# Designing a nanobody against an ASCH domain-containing protein

The target is an ASCH domain-containing protein from the Terrabacteria group: MSGVYERWRFGTDNDKLVKLVLNGDKRATTSLYDEYVTNNEKVPKVGDRSIILFDDGRDACLIENVEVIVTEFKNITEDLAFIEGEGDKSLAYYRDEHIRIFKSIDTNFCDESKVVFEVFKVVEKYDF

The starting nanobody, numbered sequentially along its chain, is: EVQLVESGGGLVQAGGSLRLSCVASGITIGSRAMAWYRQPPGNERDWVATIWGDDTNYADSVKGRFTVSRDNAKNTLYLQMNSLEPEDTATYYCWDLRNDIWGQGTLVTVSS

A model of the two together, with the target as the first chain:
């Protein structure tokens, strides 16, 4: 049943980001496109469901992708940064934070690097 | 109050064309992230197309046939639908991603 869905955590500050998801402030997540290619994984699509975990491994919520945007990092707009919902929800915060994270994964990361931007809705919050 | 009102739906023969409109009030469409979805009879809503800034994405089933655009002078989002097929029959909705606001929908029926 729940074992059918992919289960994952955010890379850094997971429980902080999970709280933002649960309170409705964080409605999207951004990942590097090349990570899917390198790992021979399918790029997420609309309708995909997954379970986000707390750091201690408990299920936090079930989410469903309602939009998936594959684009170059420079094309992420102020609206998309607001939807991702981290920090003050500004584009400046979004860019600074993601540049830091993505360069730690790929030293060649730049504005032309492809990202996967997944907008999701919370389908179910689990007891915790 | 933000409102989105879709129009331009109707009955069209297969192979035909329609242009849907989504007029916004309470917001300026501008470069906002906006999307078109459709709900076939008896089914869940399916993604059709998204526009954000000057960029667009389309579902595979509509690529090459549908074009999303906007006219900021009219505060209107458009969906141009060409080479329509019976499988395109659905109620079409526009969506303002930032505010999470949907329109009421406009029905498109494509007859054989």
């Amino acid at each position: 049943m729940s074992g059918v869905y992919e289960r994952w955590r955010f890379g850094t500050d997971n429980d902080k980001l999970v709280k933002l998801v649960l309170n409705g402030d964080k409605r999207a997540t951004t990942s590097l496109y090349d990570e899917y290619v390198t790992n021979n994984e399918k790029v997420p699509k609309v309708g995909d469901r997954s379970i986000i975990l707390f750091d201690d491994g408990r299920d936090a919520c079930l989410i469903e992708n309602v939009e998936v945007i594959v684009t170059e990092f420079k094309n992420i707009t102020e609206d998309l940064a607001f939807i991702e919902g981290e920090g003050d929800k500004s584009l400046a915060y979004y860019r600074d934070e993601h540049i830091r994270i993505f360069k730690s994964i790929d030293t060649n990361f730049c504005d032309e690097s492809k990202v996967v931007f997944e907008v999701f809705k919370v389908v179910e919050k689990y007891d915790f | 109050e933000v409102q989105l009102v879709e129009s331009g739906g109707g009955l069209v023969q297969a192979g035909g064309s329609l242009r849907l409109s989504c007029v916004a009030s309470g917001i300026t469409i501008g470069s906002r992230a906006m999307a078109w979805y459709r709900q076939p009879p008896g089914n869940e809503r399916d993604w059709v197309a998204t526009i954000w800034g000057d960029d667009t994405n389309y579902a595979d089933s509509v690529k090459g046939r549908f074009t999303v655009s906007r006219d900021n002078a009219k505060n209107t989002l458009y969906l141009q639908m060409n080479s329509l097929e019976p499988e395109d029959t659905a109620t079409y909705y526009c969506w303002d991603l930032r505010n999470d606001i949907w329109g009421q929908g406009t029905l498109v029926t494509v007859s054989s």

All structures and binding effects here are computed predictions, not experimental measurements.

1. The first candidate changes N to R at binder position 57, in CDR2, and is predicted to be tolerated. N57 only grazes target V68 and I69, whereas R57 hydrogen-bonds to the V68 backbone. The added bond brings no clear benefit, so the starting design stays.

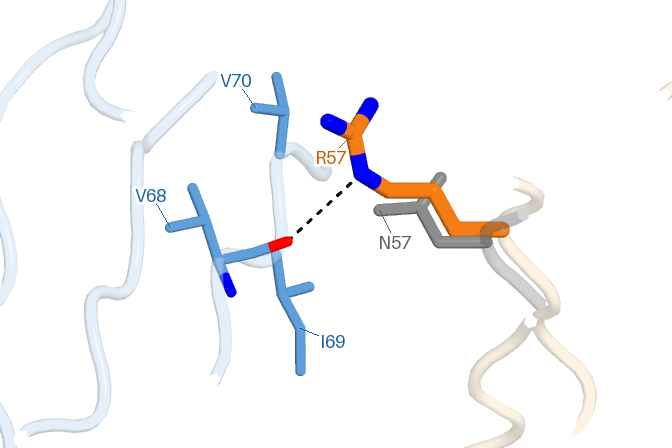
N to R at position 57 near target V68, I69 and V70, with the old side chain gray, the new one orange and target residues blue. Throughout, dashed lines are the polar contacts of just the one model drawn; only those that persist from model to model count as bonds in the text.

2. With N to Y at position 57 and D to W at position 100, in CDR3, predicted affinity is far lower. D100 originally rests against target R27. The candidate has no reliable modelled pose, and the loss cannot be divided between the two aromatic edits.

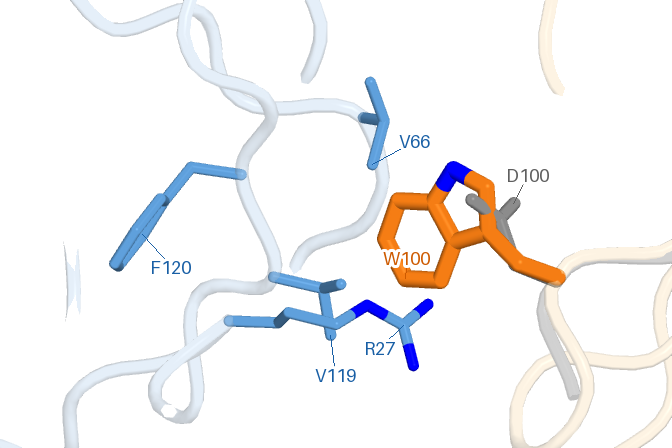
D to W at position 100, overlaid on the earlier design's pose, with target R27, V66, V119 and F120.

3. R to L at position 98, in CDR3, is predicted to be damaging. R98 forms salt bridges with target E78 and D79, lies against D79 and F82, and hydrogen-bonds through its backbone to R27. Leucine cannot pair with the acids, a likely cost, although its placement is uncertain.

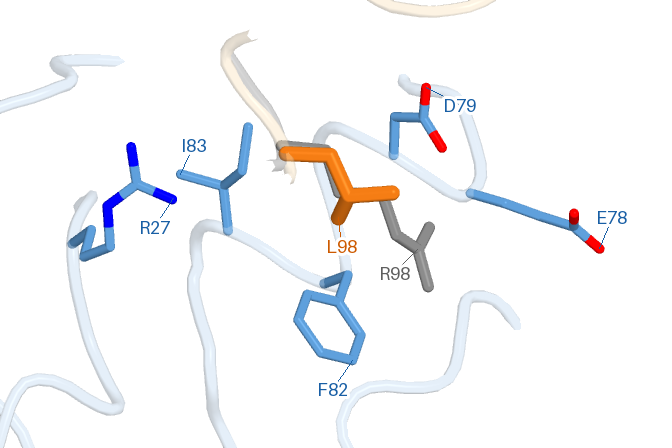
R to L at position 98, with target R27, E78, D79, F82 and I83.

4. On its own, D to W at position 100 comes out behind in the prediction, with no dependable pose. A bulky neutral ring may suit the positive target R27 less well than an acid does. The loss is smaller than in candidate 2, suggesting that Y57 adds a penalty there.

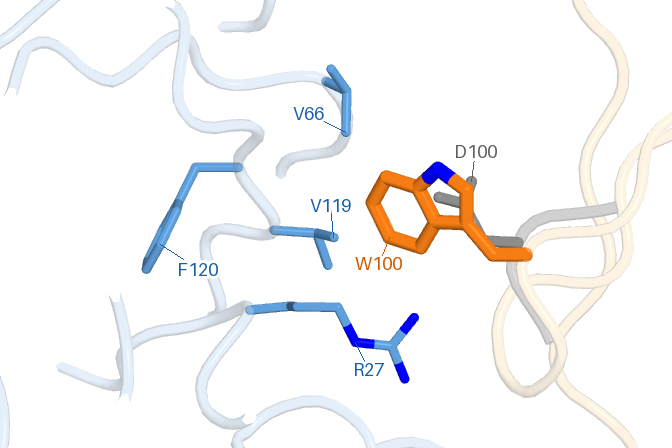
D to W at position 100, with target R27, V66, V119 and F120.

5. The candidate with R to N at position 98 is predicted to bind far more weakly. Its pose is unresolved, but a short, neutral amide cannot reproduce arginine's salt bridges to target E78 and D79.

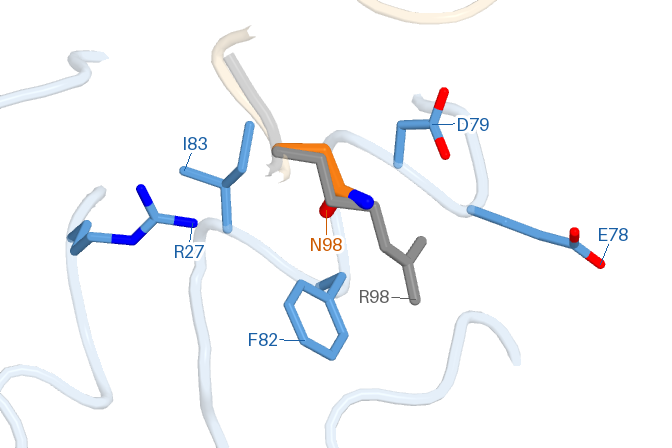
R to N at position 98, with target R27, E78, D79, F82 and I83.

6. D to Q at position 55, in CDR2, is predicted to be advantageous. D55 simply leans on target N75, while Q55 keeps that contact and adds a hydrogen bond. The longer amide, which can both donate and accept, probably makes a better partner. This becomes the best design so far.

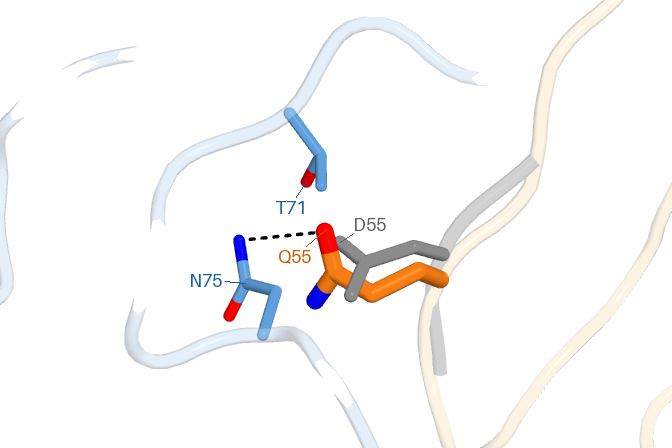
D to Q at position 55, with target T71 and N75.

7. For A to L at position 35, in CDR1, predicted affinity is lower. Alanine hardly reaches target E67, and leucine presses against it. Binder L97 also gains contact with target V119, while D100 leaves R27. Placing a hydrophobic group beside the charged E67 may cost more than the packing returns.

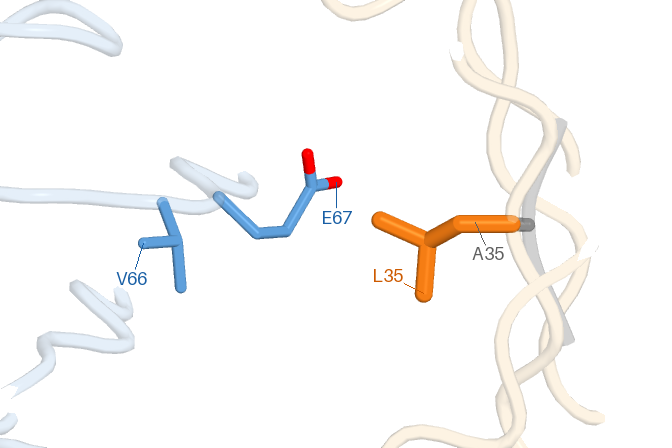
A to L at position 35, with target V66 and E67.

8. R to L at position 98, now alongside Q55, comes out behind in the prediction. L98 retains the backbone hydrogen bond to target R27 and the contact with F82, but loses the salt bridges to E78 and D79 and the packing on D79. Hydrophobic contact seems insufficient here.

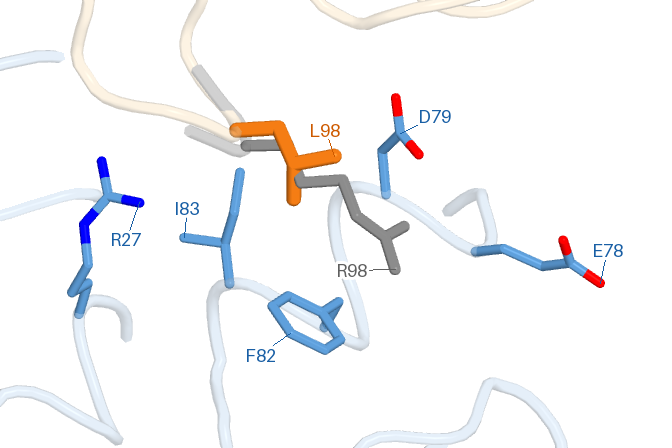
R to L at position 98, with target R27, E78, D79, F82 and I83.

9. Two CDR2 edits, T to V at position 50 and W to A at position 52, are together predicted to be damaging. V50 touches target E67 and I69 but lacks threonine's hydrogen bond to E67. W52 covers target I69, T71 and L80 and bonds to the N75 backbone, whereas A52 merely brushes I69 and L80. Either loss could be responsible.

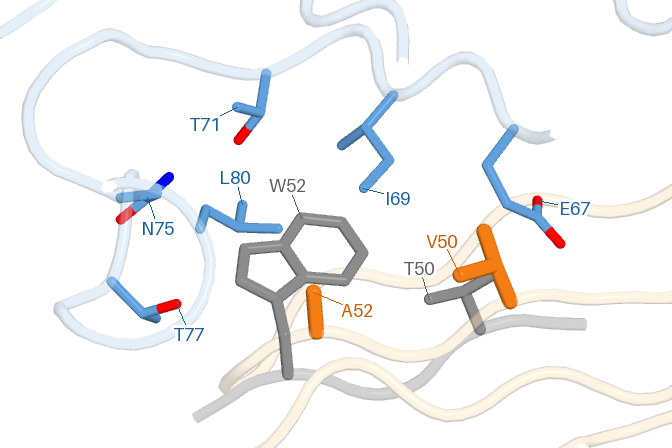
T to V at position 50 and W to A at position 52, with target E67, I69, T71, N75, T77 and L80.

10. With N to A at position 57, the nanobody is predicted to bind more tightly. N57 has no consistent partner, but A57 sits against target I69. Binder W47 gains contact with target V68 and I69, and binder A33 with D79, although W47 loses its hydrogen bond to E67 and binder W95 leaves V66. A small nonpolar group may let this surface settle better. A57 joins Q55 in the best design so far.

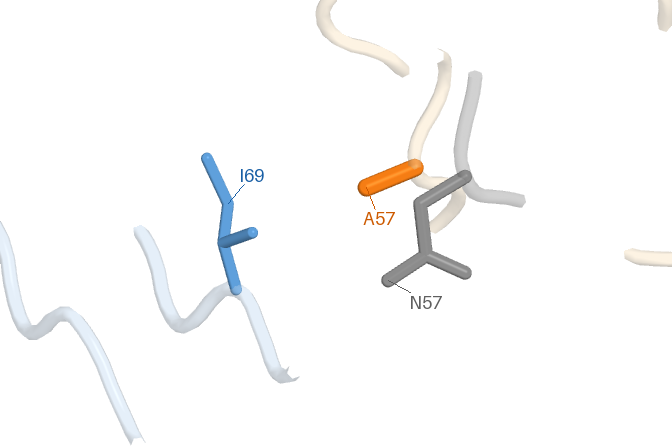
N to A at position 57, with target I69.

11. A to G at position 33, in CDR1, combined with Q to G at position 55, falls far behind in the prediction. G33 keeps the backbone hydrogen bond to target D79 but loses alanine's packing, and G55 no longer engages target N75. Glycines may also loosen the loops. Neither edit can be singled out.

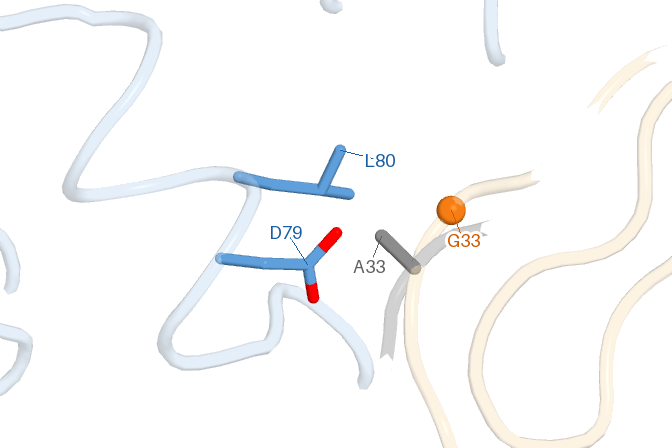
A to G at position 33, with target D79 and L80.

12. R to W at position 98 is predicted to be severely damaging, and no trustworthy pose emerges. Tryptophan could in principle lie against target F82, but it cannot replace arginine's salt bridge with D79.

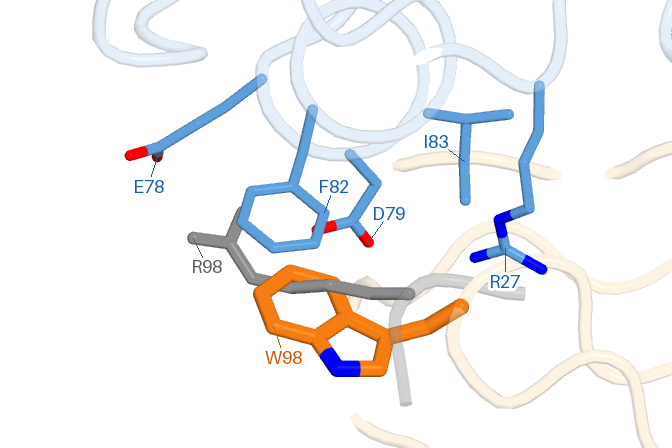
R to W at position 98, with target R27, E78, D79, F82 and I83.

13. Predicted affinity is much lower with D to F at position 100. Like aspartate, phenylalanine contacts target R27, but binder R98 loses its backbone hydrogen bond to that residue. The ring may disturb CDR3 while also removing a complementary charge.

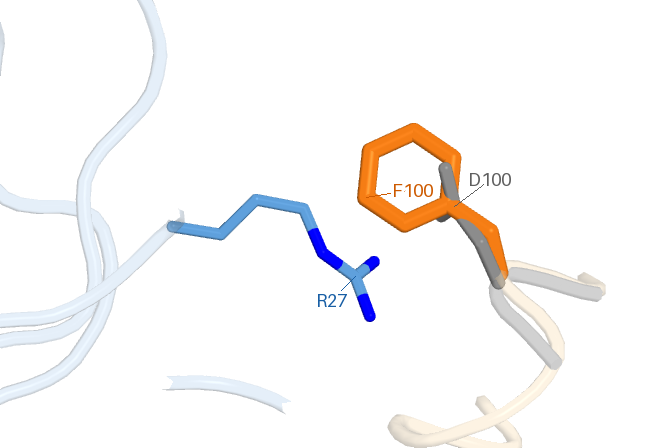
D to F at position 100, with target R27.

14. R to N at position 98, now alongside Q55 and A57, is predicted to weaken binding. N98 still touches target D79 and F82, but a hydrogen bond replaces the D79 salt bridge, and the backbone bond to R27 disappears. Binder Y37 also loses its bond to the target V66 backbone. A neutral polar group appears to be an incomplete substitute for the charge.

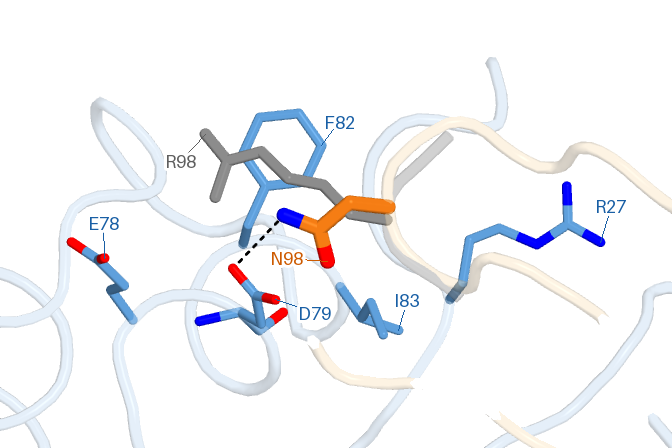
R to N at position 98, with target R27, E78, D79, F82 and I83.

15. T to N at position 50 comes out far behind in the prediction. Both residues hydrogen-bond to target E67, but only threonine also contacts I69. Binder W47 loses packing on target E67 and V68, and binder A33 on D79. Threonine's compact, branched shape probably matters along with its hydroxyl.

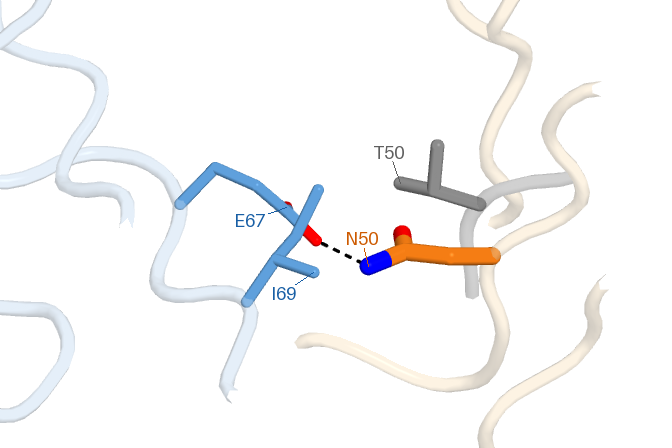
T to N at position 50, with target E67 and I69.

16. R to K at position 32, in CDR1, together with W to F at position 52, is predicted to be advantageous. R32 scarcely meets target D79, whereas K32 forms a salt bridge with it. F52 gives up the hydrogen bond to the target N75 backbone but rests against N75 and still covers I69, T71, T77 and L80. Binder D100 loses its packing on R27. The edits' separate contributions are unknown, and both enter the best design so far.

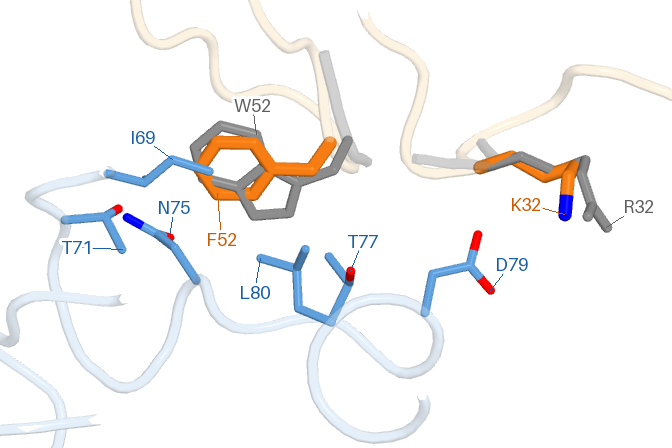
R to K at position 32 and W to F at position 52, with target I69, T71, N75, T77, D79 and L80.

17. A to V at position 57 leaves predicted affinity about the same. Both side chains contact target I69. Binder D100 regains R27, while binder W47 loses I69 and binder Y37 loses packing on E67. The extra bulk brings no evident net gain, and A57 stays.

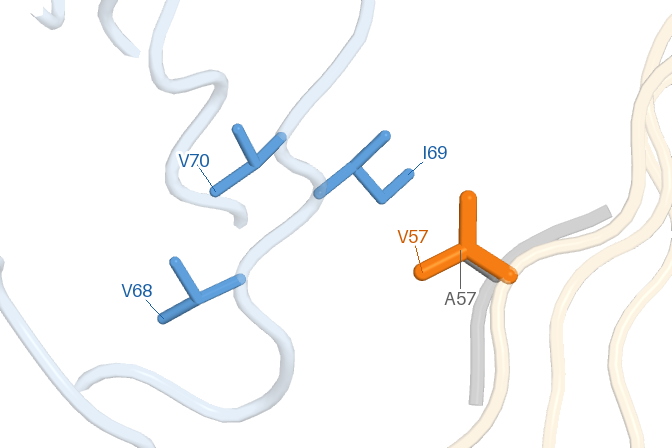
A to V at position 57, with target V68, I69 and V70.

18. The candidate with Q to R at position 55 is predicted to bind much more weakly. Glutamine packs against and hydrogen-bonds to target N75. Arginine's length or charge may be unsuitable, but without a credible pose the cause remains open.

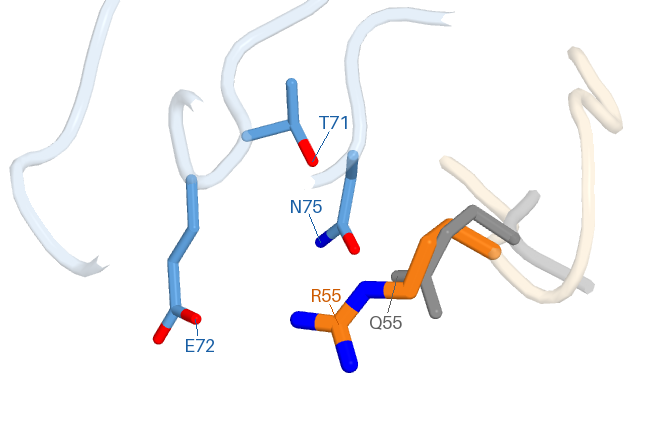
Q to R at position 55, with target T71, E72 and N75.

19. D to E at position 100 comes out ahead in the prediction. D100 now only skims target R27, whereas E100 lies against it and forms a salt bridge. One extra methylene probably brings the same charge within reach. This edit is kept.

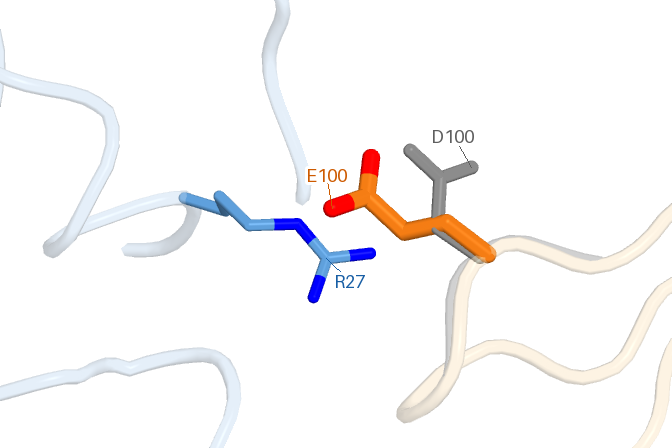
D to E at position 100, with target R27.

The best design overall carries K32, F52, Q55, A57 and E100. It has a confidently modelled interface and is predicted to bind far more tightly than the starting nanobody.

Its sequence is: EVQLVESGGGLVQAGGSLRLSCVASGITIGSKAMAWYRQPPGNERDWVATIFGDQTAYADSVKGRFTVSRDNAKNTLYLQMNSLEPEDTATYYCWDLRNEIWGQGTLVTVSS

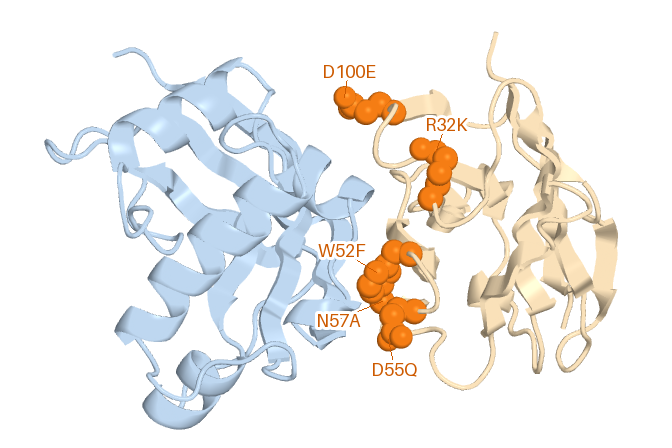
The final complex, with the target pale blue, the binder pale orange and the side chains that differ from the start as orange spheres.

For this target, the predictions favor complementary charges around D79 and R27. Binder R98 pairs with target D79 and packs against F82, and every replacement tried comes out behind. Binder K32 offers D79 a second positive partner, though its benefit is not separated from that of F52. Target R27 is best met by a long acid at binder position 100, supported by backbone hydrogen bonds from L97 and R98.

Along the target strand containing E67 and I69, the predictions favor close fit with well-placed hydrogen bonds. Binder T50 bonds to E67 and touches I69, assisted by framework residues Y37 and W47, whose own importance is untested. The preferred designs have an aromatic ring at position 52 over target I69, T71 and L80, glutamine at 55 facing N75, and a small nonpolar residue, alanine or valine, at 57.

The modelled results argue against removing the charge at binder position 98, and against aromatics at 100, leucine at 35, asparagine at 50 and arginine at 55. They also disfavor glycines at 33 and 55 together, and valine at 50 combined with alanine at 52.